Target: an LptE family protein from Bacteroidota.

Target sequence: MSTFKMRSLAVLMIATFIALSSCKPRISLSGASIPAEAKTVSVAFFTNNSSLAPPSLSQIFTEKLRDVVSQQTNLALMKQNGDLSFEGSIVDYNVAPVAIQASDKAGSNRLTIVVSVKYFNKFDETKNFDQAFSRFADYPSDASLSSKESELMQEINRQLTEDIFNKAFNNW

Starting binder sequence: DREMRAAIALYRKAQEVQTAAAQGKGLEAARELAREVLRELEERPGGKELFVRYYGEEMYEEIREFLRRFIAEQ

Backbone model:
Amino acid sequence: MSTFKMRSLAVLMIATFIALSSCKPRISLSGASIPAEAKTVSVAFFTNNSSLAPPSLSQIFTEKLRDVVSQQTNLALMKQNGDLSFEGSIVDYNVAPVAIQASDKAGSNRLTIVVSVKYFNKFDETKNFDQAFSRFADYPSDASLSSKESELMQEINRQLTEDIFNKAFNNW
Amino acid sequence: DREMRAAIALYRKAQEVQTAAAQGKGLEAARELAREVLRELEERPGGKELFVRYYGEEMYEEIREFLRRFIAEQ
């Protein structure tokens, strides 16, 4: 009886632990305005229409937007023809010094990225948009862009994809 | 497309002024360019709205304030 009771408790403990690990609800504070009918979303590859953007930016941005949509919604991700779809391009990639006051020597440089985004909602065309999104990040003027570029692109892409997601799926 | 290129061109001109200010070179030409950009942003109908559409309000305000100060330091 005690040996059987010990094994029953162990099985119960293991089952409880497995159930807790298997049940991880994901609550998104954004995306409350996703149509109930929508099952799928697609994010087309964003082409590079900027002369200065590194070749990897299109891939990195596109994958980041796909990740944000996948992680923040329960929609099935497709390469094209989703119920909801994103497409567009990188339209500006530029570095210049930042001078806050005209008499100041530039203490930092600014990387700016602009993307053009078209969003289509199969179930509600009033939600469609075709607009630009822009973000920037500053880095010290004594650092090279090549040493900072990956970090800056990651931060800028995080902000851009957040803005795009909020525009498409935010009911605010 | 034409509006997008116009907004990018304005931003490039503002960057040229910022570069000249940082280098301390070509300042007279840069002041003329600054006046041109400022007219496009503030006086041309729809100029602010076009720039803000592509670069945002924060960038517009920073550039506008910079250009005004740069011109005034004559």
């Amino acid at each position: 009886m005690s040996t059987f009771k010990m094994r029953s408790l162990a099985v119960l403990m293991i089952a409880t632990f497995i159930a807790l690990s298997s049940c991880k609800p994901r609550i998104s504070l954004s995306g409350a305005s996703i149509p109930a009918e929508a099952k799928t979303v697609s994010v087309a590859f964003f082409t590079n229409n900027s002369s200065l953007a590194p070749p990897s930016l299109s891939q990195i941005f596109t994958e980041k937007l796909r990740d944000v949509v996948s992680q923040q919604t329960n929609l099935a991700l497709m390469k094209q023809n989703g119920d909801l779809s994103f497409e567009g391009s990188i339209v500006d990639y530029n570095v210049a010094p930042v001078a806050i006051q005209a008499s100041d020597k530039a203490g930092s440089n600014r990387l700016t990225i602009v993307v053009s985004v078209k969003y289509f909602n199969k179930f509600d065309e009033t939600k469609n948009f075709d607009q630009a999104f822009s973000r920037f990040a500053d880095y010290p003027s004594d650092a090279s862009l090549s040493s900072k570029e990956s970090e800056l692109m990651q931060e800028i892409n995080r902000q851009l994809t957040e803005d795009i997601f909020n525009k498409a799926f935010n009911n605010w | 497309d034409r509006e997008m290129r116009a907004a990018i061109a304005l931003y490039r001109k503002a960057q040229e002024v910022q570069t000249a200010a940082a280098q301390g070179k070509g300042l007279e030409a840069a002041r003329e360019l600054a006046r041109e950009v400022l007219r496009e942003l503030e006086e041309r109908p729809g100029g602010k709205e076009l720039f803000v559409r592509y670069y945002g309000e924060e960038m517009y305000e920073e550039i506008r304030e910079f250009l005004r100060r740069f011109i005034a330091e004559q």

All structures and binding effects here are computed predictions, not measurements.

## Step 1: E73→D

E73→D, in the loop at the binder's C-terminus, leaves predicted affinity about the same. Neither glutamate nor the shorter aspartate keeps a stable contact with the target. The starting design remains the baseline.

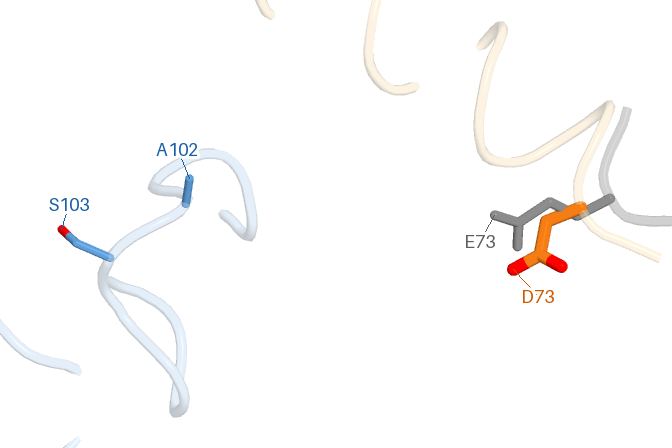
E73→D near target A102 and S103, with the old side chain gray, the new one orange and target residues blue. Each close-up shows one of several predicted models, with close polar atoms joined by dashes; the description keeps to bonds found in a majority of the models.

## Step 2: E62→K + F66→Y

With E62→K + F66→Y in helix 4, the binder is predicted to bind far more weakly. In the baseline, E62 forms a salt bridge with target R110 and F66 rests against target A99; the variant cannot be placed reliably. Lysine may repel the arginine, but its effect cannot be separated from that of the added tyrosine hydroxyl. Both edits are dropped.

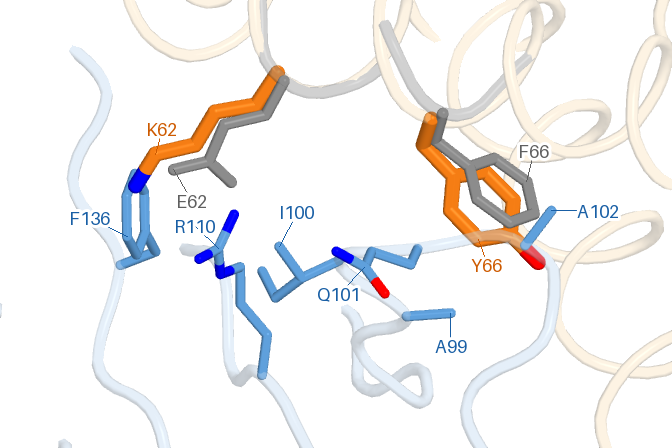
E62→K + F66→Y overlaid on the baseline pose, with target residues including A99, R110 and F136.

## Step 3: F70→L

The predicted effect of F70→L, late in helix 4, is neutral. Neither the ring nor the smaller leucine steadily engages the target. Elsewhere, binder R12 loses its packing against target N94, at no evident cost. The baseline is unchanged.

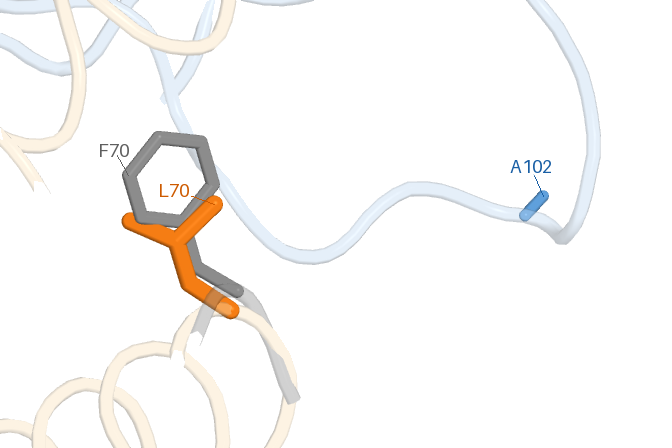
F70→L beside target A102.

## Step 4: E73→P

E73→P, in the terminal loop, is level with the baseline by the score. Proline, like glutamate, finds no lasting partner on the target. Binder I8 gains packing against target D92, while binder M59 loses it against target R110. The edit is not kept.

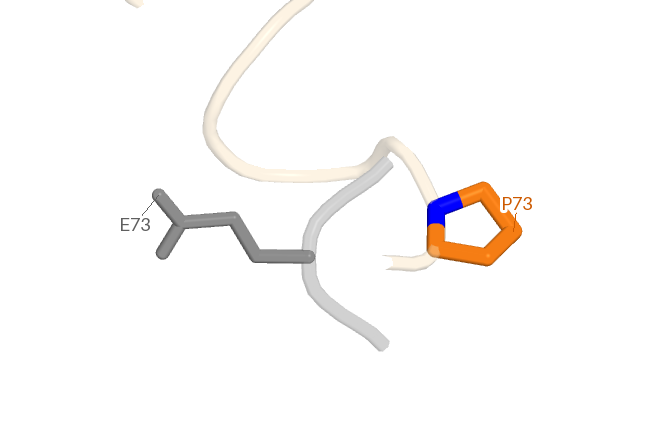
E73→P, with the old binder laid onto the new pose and no target residue close enough to draw.

## Step 5: E62→R

E62→R in helix 4 brings a large predicted loss and is rejected. The acid that pairs with target R110 becomes a second arginine, and no dependable binding mode emerges. Together with step 2, this suggests that a long, positively charged side chain is poorly tolerated opposite R110.

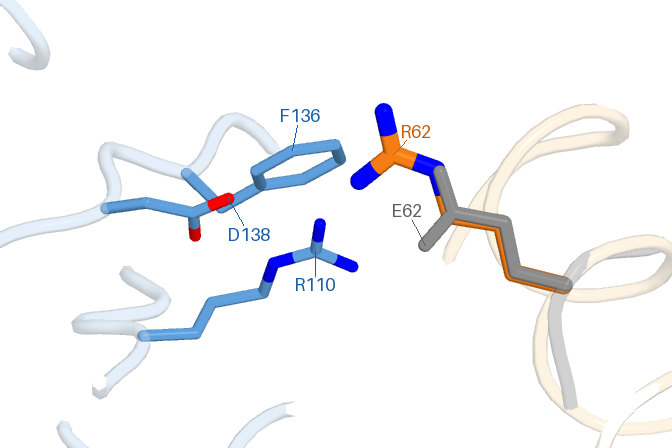
E62→R overlaid on the baseline pose, with target R110, F136 and D138.

## Step 6: E62→Q

Predicted affinity hardly moves with E62→Q. Glutamine replaces the salt bridge to target R110 with a hydrogen bond. A negative charge therefore seems dispensable at this helix 4 position, and the loss in step 5 more likely reflects the incoming arginine than the missing acid. The baseline keeps E62.

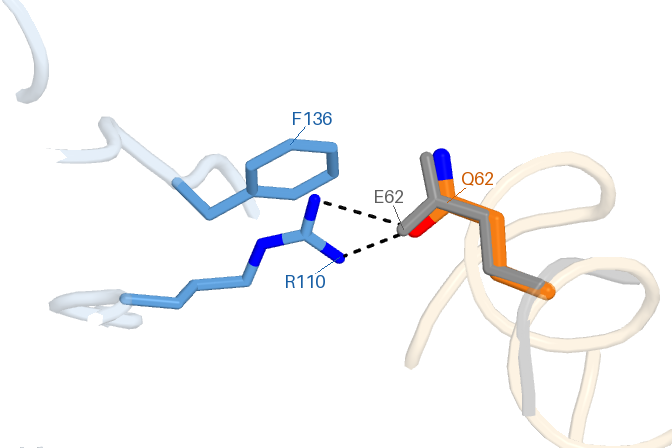
E62→Q with target R110 and F136.

## Step 7: M4→I

M4→I, near the start of helix 1, gives neither a predicted gain nor a loss. Flexible methionine and branched isoleucine both sit against V91 on a target strand, so either hydrophobic shape appears to serve. M4 stays.

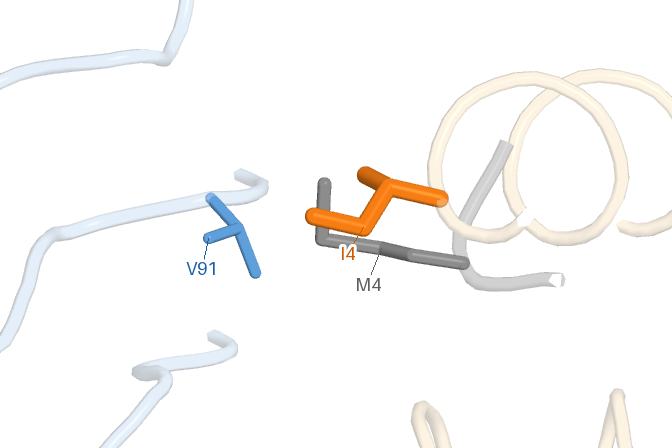
M4→I beside target V91.

## Step 8: R69→Y

The R69→Y variant, edited in helix 4, is predicted to bind about as tightly as the baseline. Arginine donates a hydrogen bond to the backbone of target I100, whereas tyrosine leans on target Q101. One contact may offset the other, or neither may matter much. The edit is set aside.

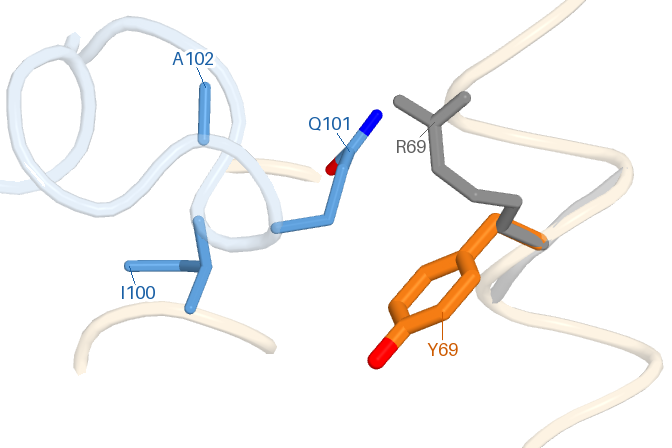
R69→Y with target I100, Q101 and A102.

## Step 9: Y55→F

Predicted affinity is lower with Y55→F in helix 3. Y55 hydrogen-bonds to target D92, lies across target T112 and V114, and makes a backbone hydrogen bond with target S134. Phenylalanine lacks only the hydroxyl, so losing the bond to D92 is the likely cause, although the variant's placement is too uncertain to confirm this. Y55 is retained.

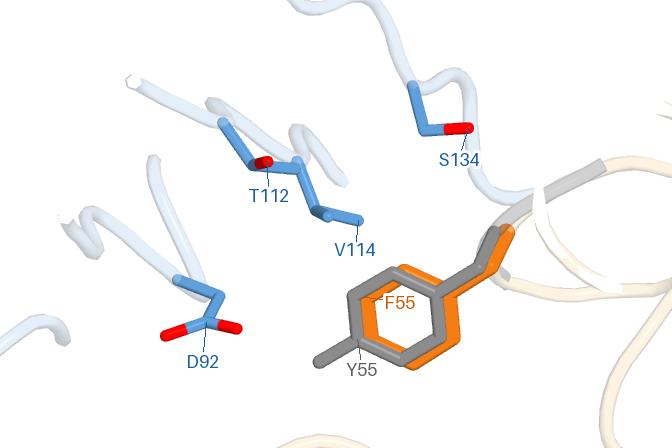
Y55→F overlaid on the baseline pose, with target D92, T112, V114 and S134.

## Step 10: I8→R + Y11→F

I8→R + Y11→F, both in helix 1, gives a predicted gain. I8 only grazes target V91 and D92, while the longer R8 hydrogen-bonds to the V91 backbone and packs against D92, whose negative charge may also suit it. F11 keeps the ring against target N94 but gives up the tyrosine's hydrogen bond to target T112. Neither edit is tested alone, so the gain belongs to the pair, and both enter the baseline.

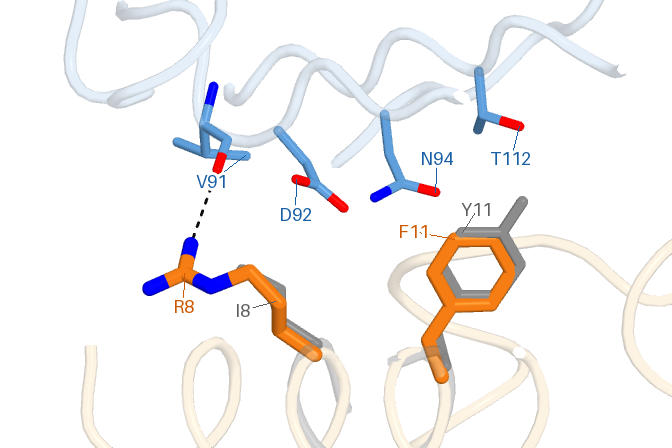
I8→R + Y11→F with target V91, D92, N94 and T112.

## Step 11: R12→Y

R12→Y in helix 1 is far inferior to the new baseline by the score. R12 forms a salt bridge with target D92 and lies against target N94; with tyrosine, the modelled complex is unreliable. A rigid, neutral ring probably cannot replace that charge pairing and may also fit poorly. R12 stays.

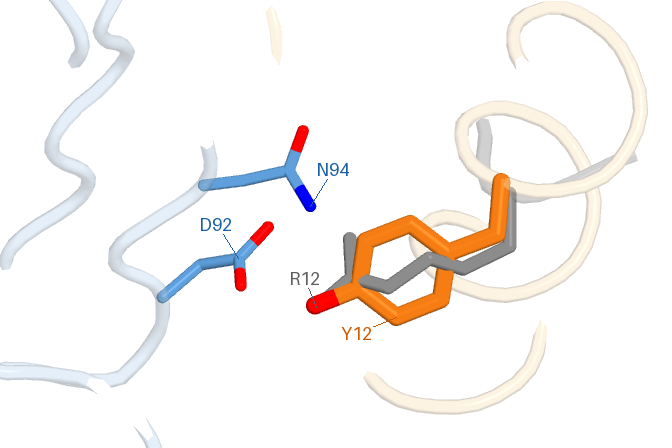
R12→Y overlaid on the baseline pose, with target D92 and N94.

## Step 12: A22→V

With A22→V, toward the end of helix 1, the binder is predicted to bind much more tightly. Alanine has no consistent target contact, while valine just brushes target P97 and A99. A larger hydrophobic group plausibly suits these nonpolar neighbours, but such light contact does not explain the size of the gain. V22 is carried forward.

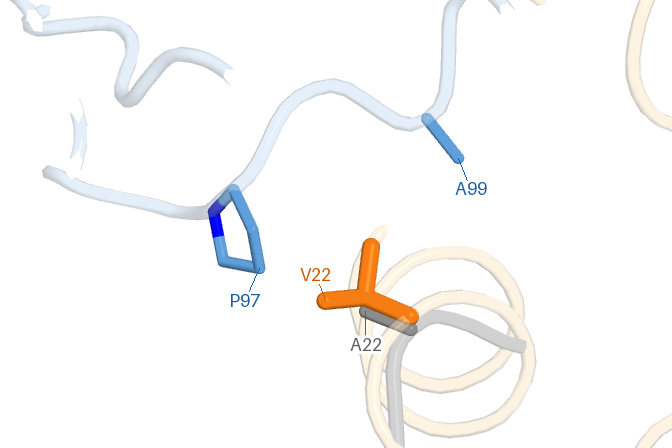
A22→V with target P97 and A99.

## Step 13: M59→F

The predicted effect of M59→F in helix 4 is strongly negative. In the baseline, M59 nestles against target F136; the variant has no trustworthy pose. Phenylalanine is also hydrophobic, so shape is the likelier problem, with a stiff ring unable to fit where a flexible chain does. The edit is discarded.

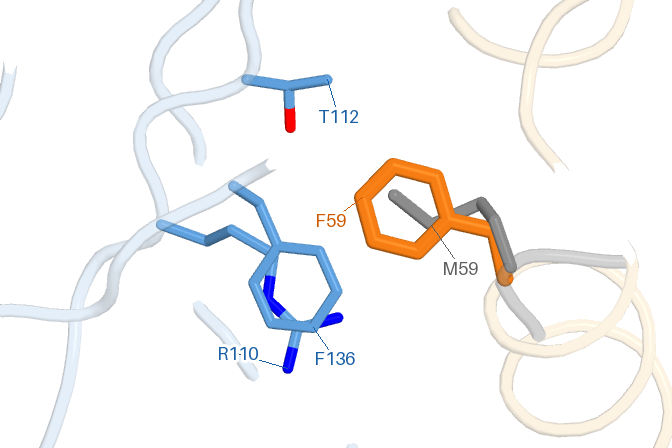
M59→F with target R110, T112 and F136.

## Step 14: Q15→N

Predicted affinity is higher with Q15→N in helix 1. The shorter amide keeps both the hydrogen bond to target N94 and the packing against target A96. Further along the helix, binder Q18 gains a hydrogen bond to the backbone of target A99, and binder V22 now settles against target P97. Asparagine may let the helix seat more closely. N15 joins the baseline.

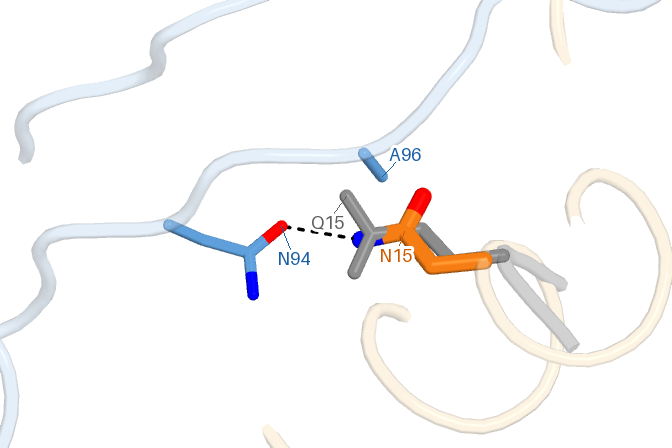
Q15→N with target N94 and A96.

## Step 15: M59→D

A large predicted loss follows M59→D in helix 4. M59 contacts both R110 and F136 of the target in the current baseline, and the variant's position on the target is uncertain. Although an acid might attract R110, aspartate is probably too short and polar to replace methionine's packing. With step 13, this points to a need for both hydrophobicity and fit. M59 remains.

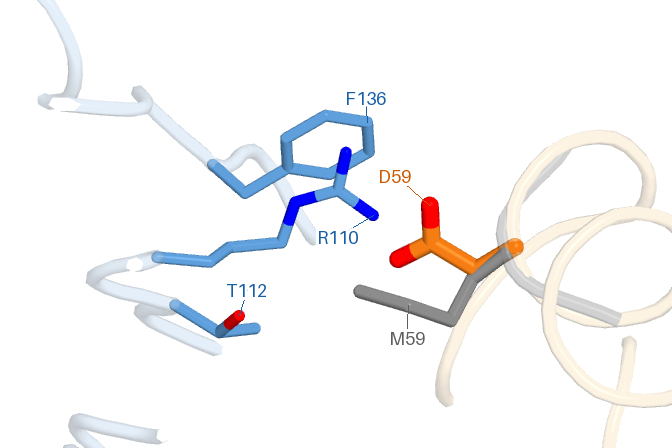
M59→D overlaid on the baseline pose, with target R110, T112 and F136.

## Step 16: Q18→M

Q18→M in helix 1 makes no appreciable difference to predicted affinity. Both side chains touch target V98, but methionine exchanges the hydrogen bond to the backbone of target A99 for packing against target P97. The trade appears even, and the baseline keeps Q18.

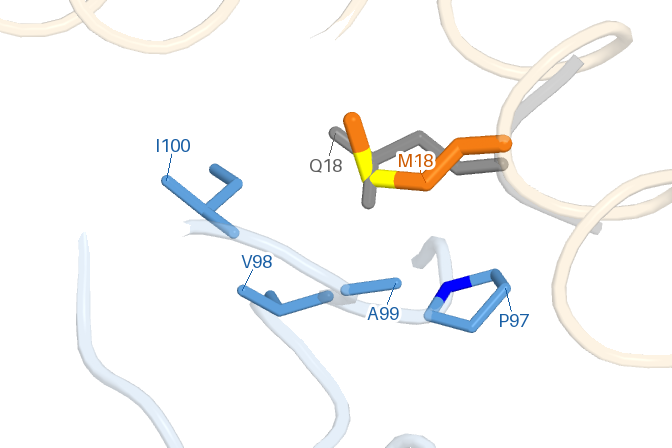
Q18→M with target P97, V98, A99 and I100.

## Final design

The best design of the series carries I8→R + Y11→F + Q15→N + A22→V. It is predicted to bind far more tightly than the start, and its interface is modelled with confidence.

Final binder sequence: DREMRAARALFRKANEVQTAAVQGKGLEAARELAREVLRELEERPGGKELFVRYYGEEMYEEIREFLRRFIAEQ

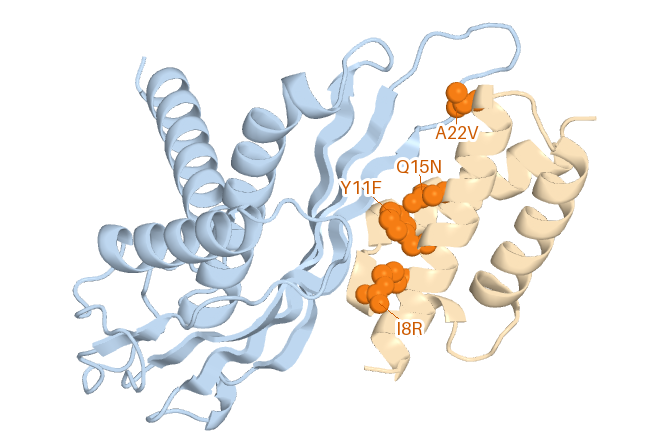
The whole final complex, with the target pale blue, the binder pale orange and side chains that differ from the start as orange spheres.

## What the target wants

The predictions favor a binder that covers the target's strands and surrounds target D92 with complementary partners. Binder R12 supplies a salt bridge and Y55 a hydroxyl, and R12→Y and Y55→F both lower predicted affinity. Binder R8 and F11, against target V91, D92, N94 and T112, are favored as a pair.

Further along helix 1, the predictions prefer a short amide at binder position 15, facing target N94 and A96, and valine over alanine at position 22, facing target P97. In helix 4, they favor flexible, hydrophobic methionine at position 59, against target R110 and F136, and an acid or neutral amide at position 62, opposite target R110. They argue against phenylalanine or aspartate at 59 and positive charge at 62.

Binder positions 4, 18, 69, 70 and 73 tolerate the replacements tried. Binder Y54, E58 and F66 contact target A132, F136 and A99, respectively, but none is edited alone, so the predictions leave their preferences open.